Researcher: The target is a DUF982 domain-containing protein from an unclassified Mesorhizobium: MNDRIFDSPVFVNSGGSLVQEIADLEDALEFLYEWPKERRGVSYQTALRACQRAFDSDYPLSAARQAFCGFAKTAKIHQEVTGAILWVVPEGRSRSGGLVT

The starting antibody Fv is: VH: QVQLKESGPGLVAPSQSLSITCTVSGFSLTDYGVHWVRQPPGKGLEWLGVIGSDGSTTYNSALMSRVSISKDNSKSQVFLKMKSLQTDDTAMYYCARPSVLDDPDDDDRTYWGQGTSVTVSS VL: QAVVTQESALTTSPGETVTLTCRSSTGAVRPVHLPNWVQEKPDHLFTGLIGGTSGRQPGVPARFSGSLIGDKAALTITGAQTEDEAIYFCALSYKGVRVFGGGTKLTVL

Structure prediction before any mutation:
Amino acid sequence: MNDRIFDSPVFVNSGGSLVQEIADLEDALEFLYEWPKERRGVSYQTALRACQRAFDSDYPLSAARQAFCGFAKTAKIHQEVTGAILWVVPEGRSRSGGLVT
Amino acid sequence: QVQLKESGPGLVAPSQSLSITCTVSGFSLTDYGVHWVRQPPGKGLEWLGVIGSDGSTTYNSALMSRVSISKDNSKSQVFLKMKSLQTDDTAMYYCARPSVLDDPDDDDRTYWGQGTSVTVSS
Amino acid sequence: QAVVTQESALTTSPGETVTLTCRSSTGAVRPVHLPNWVQEKPDHLFTGLIGGTSGRQPGVPARFSGSLIGDKAALTITGAQTEDEAIYFCALSYKGVRVFGGGTKLTVL
Repeated sequence: MNDRIFDSPVFVNSGGSLVQEIADLEDALEFLYEWPKERRGVSYQTALRACQRAFDSDYPLSAARQAFCGFAKTAKIHQEVTGAILWVVPEGRSRSGGLVT
Repeated sequence: QVQLKESGPGLVAPSQSLSITCTVSGFSLTDYGVHWVRQPPGKGLEWLGVIGSDGSTTYNSALMSRVSISKDNSKSQVFLKMKSLQTDDTAMYYCARPSVLDDPDDDDRTYWGQGTSVTVSS
Repeated sequence: QAVVTQESALTTSPGETVTLTCRSSTGAVRPVHLPNWVQEKPDHLFTGLIGGTSGRQPGVPARFSGSLIGDKAALTITGAQTEDEAIYFCALSYKGVRVFGGGTKLTVL
């Protein structure tokens, strides 16, 4: 077994209204390989190297996930998911019946 | 200066177990994974498995019931254990640190050990 | 289980360009399969050549290049030399499990 599955998925929104789940190293590498060349900065290169090394067992999987998150945040596509907190936050993503902080 | 060197028993009787030690130098086992590969006489390469920098293991599914990989980071040693050997397990056994990077730095080279011969014979 | 297929043998001449291929039974070889090319010379001398689709490793002569061509990974030797006579293996990764092809014996005459 050893599908290189992240402890928790990374969610990205690279355009439109759809959120994409990046659940493992293969998902991350496929996303990176398809990323536009003109947007491949330092954070992209860091993520690609970390994910390639982790895929070959040269680098910790959790560190590769962190590098991919860093790329996603720099590219402004990272979608934050806050566990089970489904109540009030000022931005209107809250659900009734909860308090979000 | 990166080196990997295998040390094994040479000759093993059928049904016995195999232990091979890969001693590495020039890099830390906490930074790189180590793979095991074998080559039967006159045949191609067969990947056996890998132990990652974090100690996780992945095995060739055809052999996973008989193969175990472990390591001791402080001794710079990786261990291959195989049980229930048969004559078709006769091969050269290698440990390696491959590189799969599209843009490798000078440190991102593939390194192979010189291999150790294992013969399974009664 | 995935099977990786290579030409069993190829013959070329000094100065010619030769391309070795690496095919996956699962479909097209994509970058995520992390192709990996190694050379075997007499007395079990293994040398890594290419990582990923095109990553020439340090110290590998520039005549060796890696690529994806159609559905396959490819190793191209531009201007083959007599010392390039060897067996060439490719490996593909499937979710961290490596599978080697059967190897291509390259003869340079």

Modeller: All structures and binding outcomes here are computed, not measured.

Researcher: Is H:L101V/H:D108Q worth pursuing? In CDR-H3, H:Leu101 rests against target Gln52, and H:Asp108 forms a salt bridge with target Arg49. Numbering is sequential along each chain, and unprefixed residues are the target's.

Modeller: No, it is predicted to bind worse, and it has no reliable pose. Valine shortens the reach toward Gln52 and glutamine removes the charge facing Arg49, so either could be responsible.

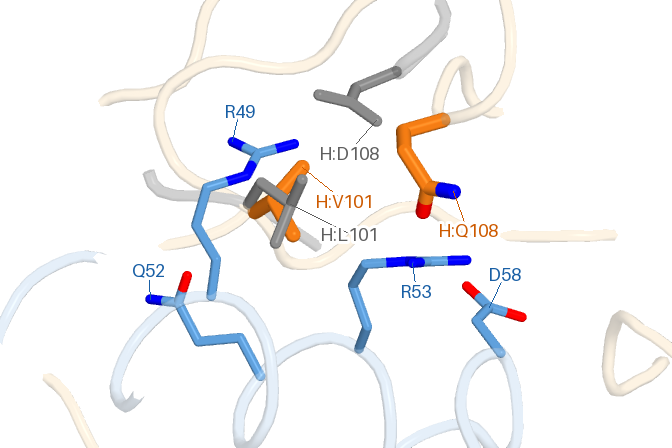
H:L101V/H:D108Q near target Arg49, Gln52, Arg53 and Asp58, with old side chains gray, new ones orange and target residues blue. These views use one predicted model apiece and draw its polar contacts as dashes; the text follows the consensus of the predictions, so the two can differ.

Researcher: What happens with H:D54F/H:L101R? H:Asp54, in CDR-H2, has no stable contact, and H:Leu101 touches Gln52.

Modeller: Predicted binding deteriorates sharply, with no dependable pose. Arginine would bring positive charge near Arg49 and Arg53, a plausible clash, though the phenylalanine may also contribute.

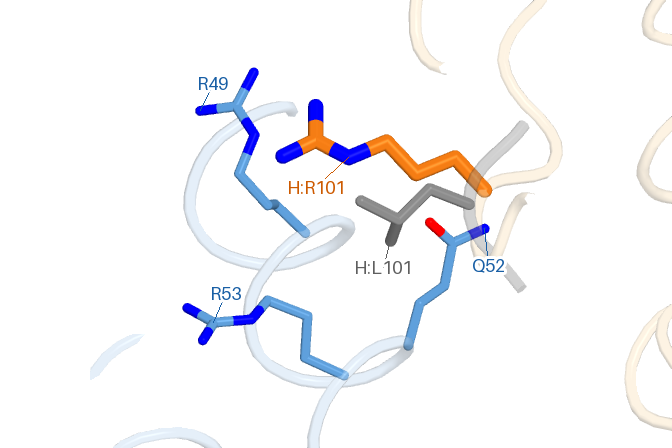
H:L101R with target Arg49, Gln52 and Arg53.

Researcher: Does H:V50I/H:L101D damage the interface? H:Val50, in CDR-H2, lies against Ser57, and H:Leu101 against Gln52.

Modeller: Yes, binding likely suffers badly, and the placement is uncertain. Isoleucine may crowd Ser57. Aspartate might seem suited to the nearby arginines, but it gives up leucine's nonpolar surface, which may matter more.

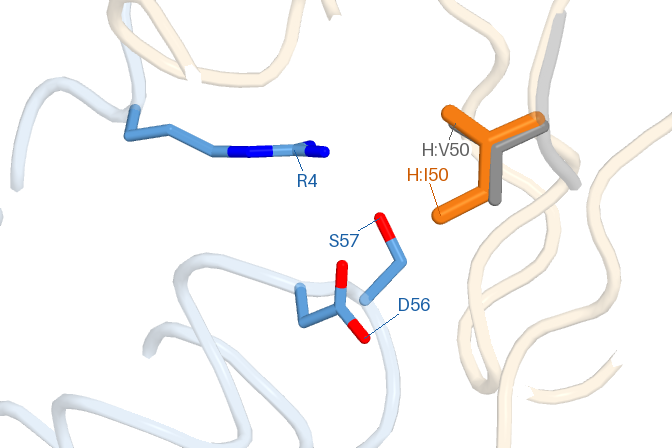
H:V50I laid onto the earlier design's pose, with target Arg4, Asp56 and Ser57.

Researcher: How would you classify H:P98G/H:V100I, both in CDR-H3? H:Pro98 grazes Asp56 and Asp58, and H:Val100 packs against Asp56.

Modeller: Strongly affinity-reducing in the prediction, with no trustworthy pose to inspect. Glycine may loosen the loop, or isoleucine may fit poorly beside Asp56.

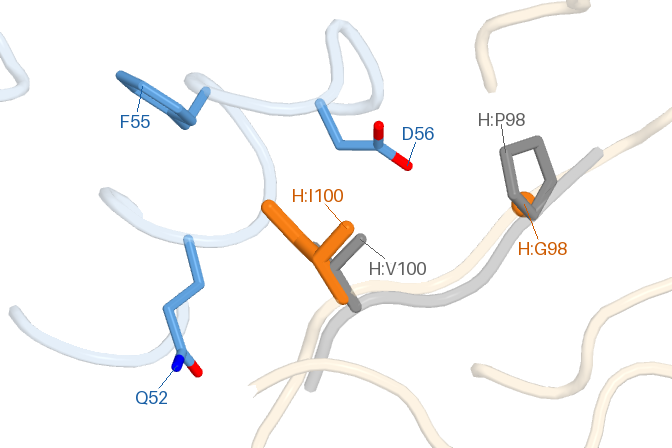
H:P98G/H:V100I laid onto the earlier design's pose, with target Gln52, Phe55 and Asp56.

Researcher: Does H:S53T/L:K95P help, hurt or do neither? H:Ser53, in CDR-H2, shares a backbone hydrogen bond with Ser57, and L:Lys95, in CDR-L3, leans on Asp3.

Modeller: It is predicted to help, and becomes the current lead. H:Thr53 bonds to the backbone of Asp58 instead, while L:Pro95 touches both Asp3 and Phe55. H:Asp54 gains Pro60, and L:Pro31 adds a backbone hydrogen bond to Tyr33, though L:Val32 loses Glu30. Both new residues restrict backbone motion, which may steady their loops.

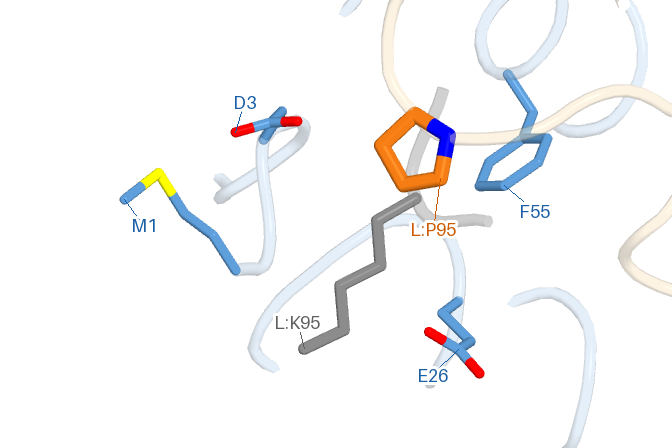
L:K95P with target Met1, Asp3, Glu26 and Phe55.

Researcher: Would ordering L:V32L/L:H33N give me a better binder? In CDR-L1, L:Val32 contacts Glu26, Leu29 and Phe55, while L:His33 has no lasting contact.

Modeller: Yes, a better one by prediction, so both substitutions join the current lead. L:Leu32 keeps the same partners, and L:Asn33 stays clear of the target. H:His35 gains a hydrogen bond to Asp58, while H:Val100 loses contact with Gln52. Leucine may fill the nonpolar patch at Leu29 and Phe55 more fully, but an indirect effect of asparagine is possible.

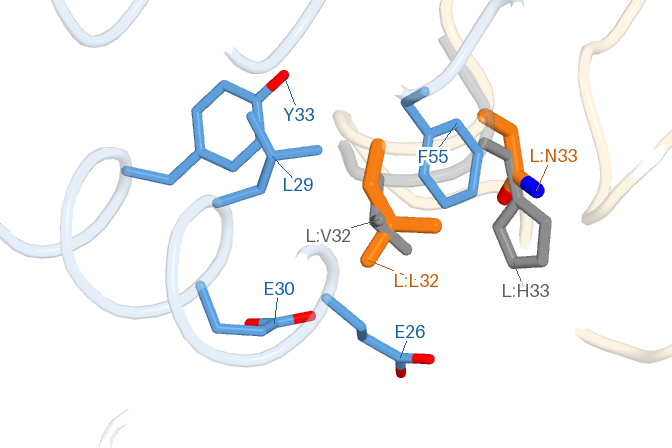
L:V32L/L:H33N with target Glu26, Leu29, Glu30, Tyr33 and Phe55.

Researcher: Is H:Y32F/H:T53V worth pursuing? H:Tyr32, in CDR-H1, brushes Arg49 and Arg53, and H:Thr53 has its backbone bond to Asp58.

Modeller: Not for binding, which is predicted to stay about the same, so the current lead stands. H:Phe32 just reaches Arg53. H:Val53 keeps the backbone bond and adds packing against Tyr59 and Pro60, while the H:His35 bond disappears. Neither hydroxyl seems essential, although opposing effects could cancel.

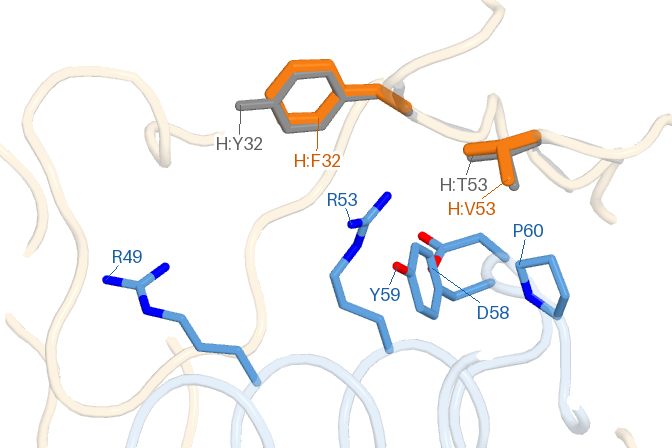
H:Y32F/H:T53V with target Arg49, Arg53, Asp58, Tyr59 and Pro60.

Researcher: What happens with H:P98F/H:L101Y? In the current lead, H:Pro98 has no consistent contact, and H:Leu101 lies against Arg49 and Gln52.

Modeller: Binding probably improves, and this mutant becomes the current lead. H:Tyr101 packs against Arg49 and Arg53, while H:Phe98 only skims Asp56. The backbones of H:Gly33 and H:Asp103 bond to Asp58 and Arg49 respectively, and the H:His35 bond is lost. An aromatic ring suits arginine's flat, charged end, a plausible explanation, though phenylalanine may also reshape the loop.

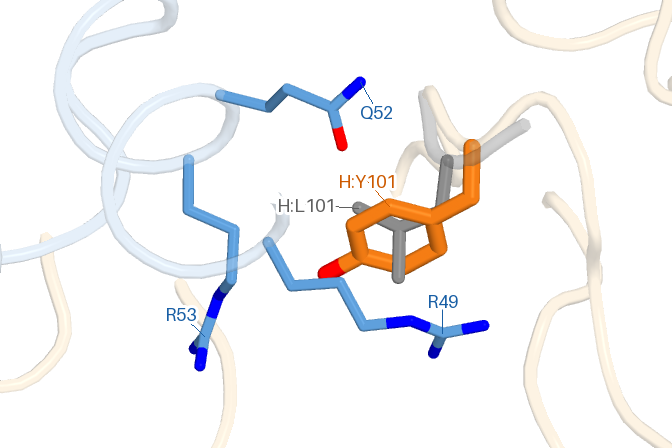
H:L101Y with target Arg49, Gln52 and Arg53.

Researcher: Does H:G52K/L:Y94H damage the interface? H:Gly52, in CDR-H2, lightly touches Ser57 and Asp58, and L:Tyr94, in CDR-L3, grazes Phe55.

Modeller: Yes, binding likely suffers. H:Lys52 forms a salt bridge with Asp3 and presses against Ser57 and Asp58, and L:His94 makes a backbone hydrogen bond to Arg4. However, H:Thr53 loses its bond to Asp58. Lysine's bulk may disturb a close backbone fit that the new contacts cannot replace.

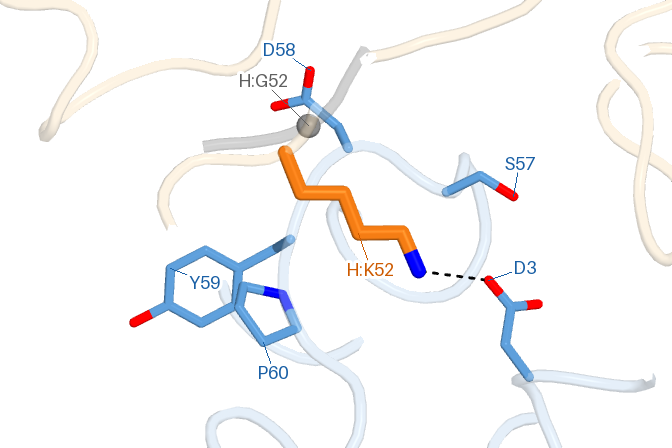
H:G52K with target Asp3, Ser57, Asp58, Tyr59 and Pro60.

Researcher: How would you classify L:P31Q/L:Y94H? L:Pro31, in CDR-L1, both packs against Tyr33 and bonds to it through the backbone, while L:Tyr94 grazes Phe55.

Modeller: Predicted to be strongly affinity-reducing. L:Gln31 keeps the packing but loses the bond, and L:His94 still only brushes Phe55. The heavy chain trades contacts, with H:Val50 losing Ser57 and H:Tyr101 exchanging Arg53 for Gln52. Proline may hold CDR-L1 in shape, but L:Y94H appears in both this and the previous mutant and could share the blame.

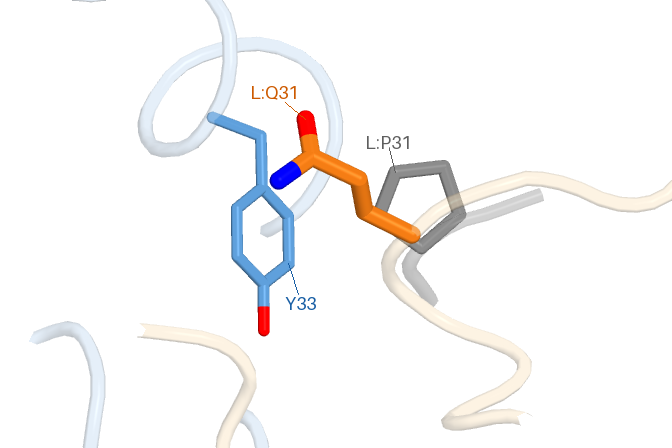
L:P31Q with target Tyr33.

Researcher: How do you rate H:D31Q/L:L32N? H:Asp31, in CDR-H1, has a backbone hydrogen bond to Arg53, and L:Leu32 sits against Glu26, Leu29 and Phe55.

Modeller: It is expected to hurt. H:Gln31 keeps the bond, though it removes a negative charge near Arg53. L:Asn32 hydrogen-bonds to Glu26 and still touches Leu29, but loses Phe55. A polar amide is probably a poor substitute for leucine on this patch.

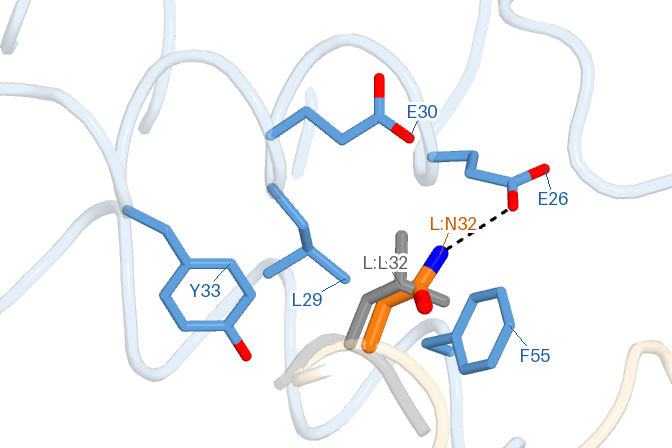
L:L32N with target Glu26, Leu29, Glu30, Tyr33 and Phe55.

Researcher: Would ordering L:L32F/L:Y94D give me a better binder? L:Leu32 covers Glu26, Leu29 and Phe55, and L:Tyr94 just reaches Phe55.

Modeller: No, a much worse one by prediction. L:Phe32 keeps those partners, but L:Asp94 has no steady contact. L:Gly96 gains backbone bonds to Phe55 and Ser57, while the L:Arg30 salt bridge to Glu26 and the H:Asp103 bond to Arg49 disappear. The ring may be too bulky, or aspartate may be unwelcome near an already acidic surface.

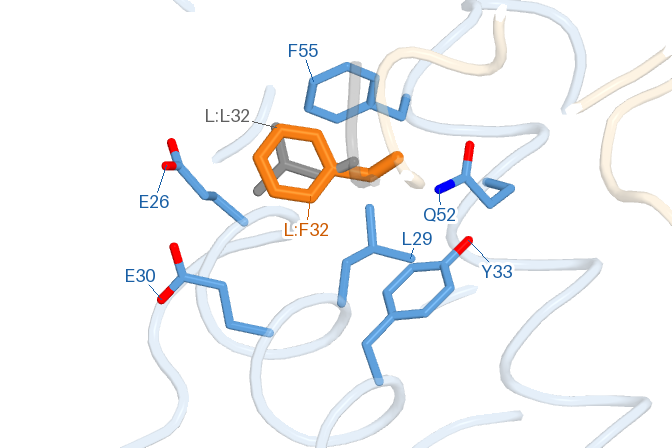
L:L32F with target Glu26, Leu29, Glu30, Tyr33, Gln52 and Phe55.

Researcher: Is H:D102L/L:L32V worth pursuing? H:Asp102, in CDR-H3, skims Tyr33 and Gln52, and L:Leu32 contacts Glu26, Leu29 and Phe55.

Modeller: No, it is predicted to bind far worse. H:Leu102 finds no stable partner. L:Val32 touches Leu29 and Tyr33 and makes a backbone bond to Gln52, but loses Glu26 and Phe55. H:Tyr101 leaves both arginines, although H:Tyr32 and H:Val100 pick them up. The fit seems to shift on both chains, and either substitution could cause that.

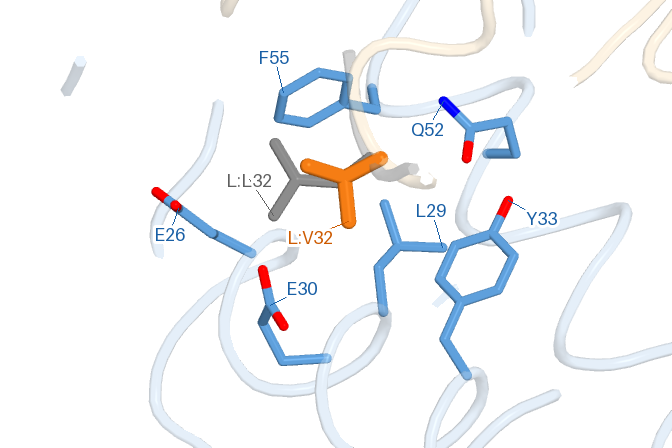
L:L32V with target Glu26, Leu29, Glu30, Tyr33, Gln52 and Phe55.

Researcher: What happens with L:L32I/L:R98S? L:Leu32 rests on Glu26, Leu29 and Phe55, and L:Arg98, in CDR-L3, forms a salt bridge with Asp56.

Modeller: Binding probably deteriorates severely, and no convincing pose emerges. Serine cannot replace the charge pairing with Asp56, and isoleucine's branching close to the backbone may also fit less well.

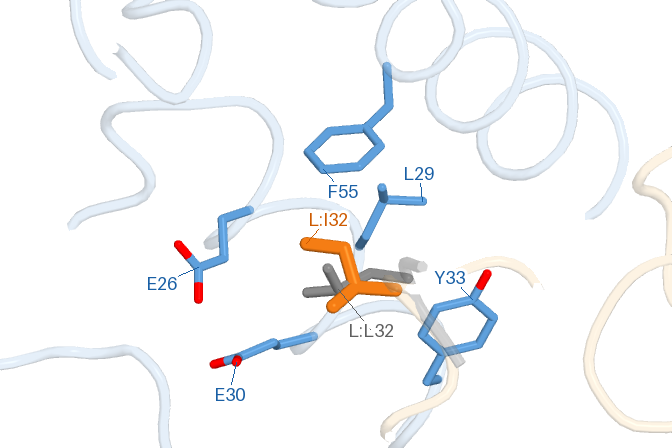
L:L32I with target Glu26, Leu29, Glu30, Tyr33 and Phe55.

Researcher: Does H:T53S/H:Y101L damage the interface? H:Thr53 bonds to the Asp58 backbone, and H:Tyr101 lies against Arg49 and Arg53.

Modeller: Yes, binding likely suffers when both revert to their starting residues. H:Ser53 loses the bond and only brushes Asp58, Tyr59 and Pro60. H:Leu101 contacts Arg49 and Gln52 but misses Arg53. This fits a preference for branching at H:53 and a ring at H:101, without separating them.

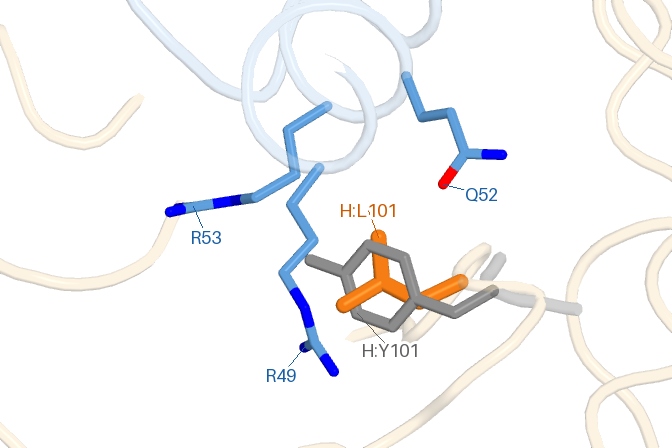
H:Y101L with target Arg49, Gln52 and Arg53.

Researcher: How would you classify L:L32V/L:R98Y? L:Leu32 touches Glu26, Leu29 and Phe55, and L:Arg98 pairs with Asp56.

Modeller: Strongly affinity-reducing by prediction, and the pose is unresolved. L:Val32 allows a pose in other designs, so losing the arginine's charge is the likelier cause of that uncertainty, as it may be with L:R98S.

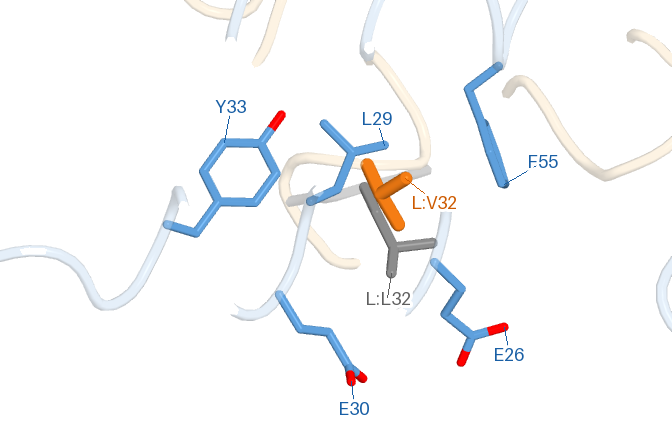
L:L32V laid onto the earlier design's pose, with target Glu26, Leu29, Glu30, Tyr33 and Phe55.

Researcher: How do you rate H:Y101L/L:L32V? H:Tyr101 spans Arg49 and Arg53, and L:Leu32 spans Glu26, Leu29 and Phe55.

Modeller: It is expected to hurt greatly. H:Leu101 again trades Arg53 for Gln52, and L:Val32 contacts Leu29, Glu30 and Tyr33 while losing Glu26 and Phe55. H:Val100 gains Asp56 and H:Asp102 bonds to Gln52, but these apparently cannot offset smaller side chains at two packing sites.

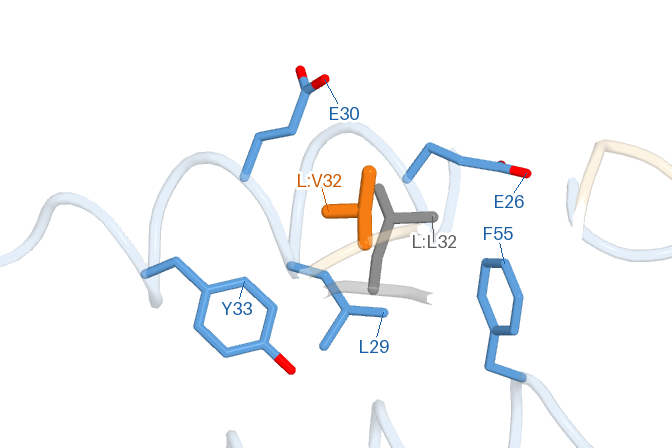
L:L32V with target Glu26, Leu29, Glu30, Tyr33 and Phe55.

Researcher: Which design comes out best overall?

Modeller: The current lead, carrying H:S53T/H:P98F/H:L101Y/L:V32L/L:H33N/L:K95P. It is predicted to bind far better than the start, with a confidently modelled interface. Its sequence is: VH: QVQLKESGPGLVAPSQSLSITCTVSGFSLTDYGVHWVRQPPGKGLEWLGVIGTDGSTTYNSALMSRVSISKDNSKSQVFLKMKSLQTDDTAMYYCARFSVYDDPDDDDRTYWGQGTSVTVSS VL: QAVVTQESALTTSPGETVTLTCRSSTGAVRPLNLPNWVQEKPDHLFTGLIGGTSGRQPGVPARFSGSLIGDKAALTITGAQTEDEAIYFCALSYPGVRVFGGGTKLTVL

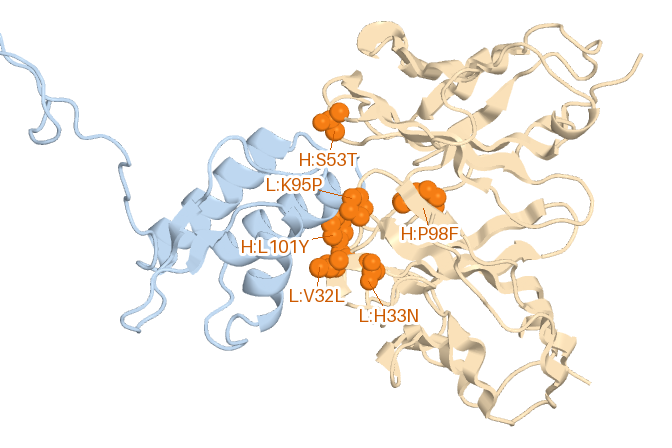
The whole final complex, with the target pale blue, the binder pale orange and side chains that differ from the start as orange spheres.

Researcher: What does this target want from a binder?

Modeller: On its helices, the predictions favor leucine at L:32 against Leu29 and Phe55, with L:Leu34 and L:Ser93 also covering Phe55 and L:Pro31 meeting Tyr33. They favor tyrosine at H:101 across Arg49 and Arg53. Complementary charges accompany this packing: L:Arg98 with Asp56, L:Arg30 with Glu26 and Glu30, and H:Asp108 with Arg49.

The target loop from Ser57 to Pro60 seems to want a close backbone fit, with H:Val50, glycine at H:52, and threonine or valine at H:53.

The predictions argue against removing L:Arg98, putting small or charged residues at H:101, or replacing L:Leu32 with something shorter, polar or aromatic. Extra hydrogen bonds often fail to compensate when the existing fit shifts. Since every mutant carries two substitutions, these preferences for individual positions remain inferences.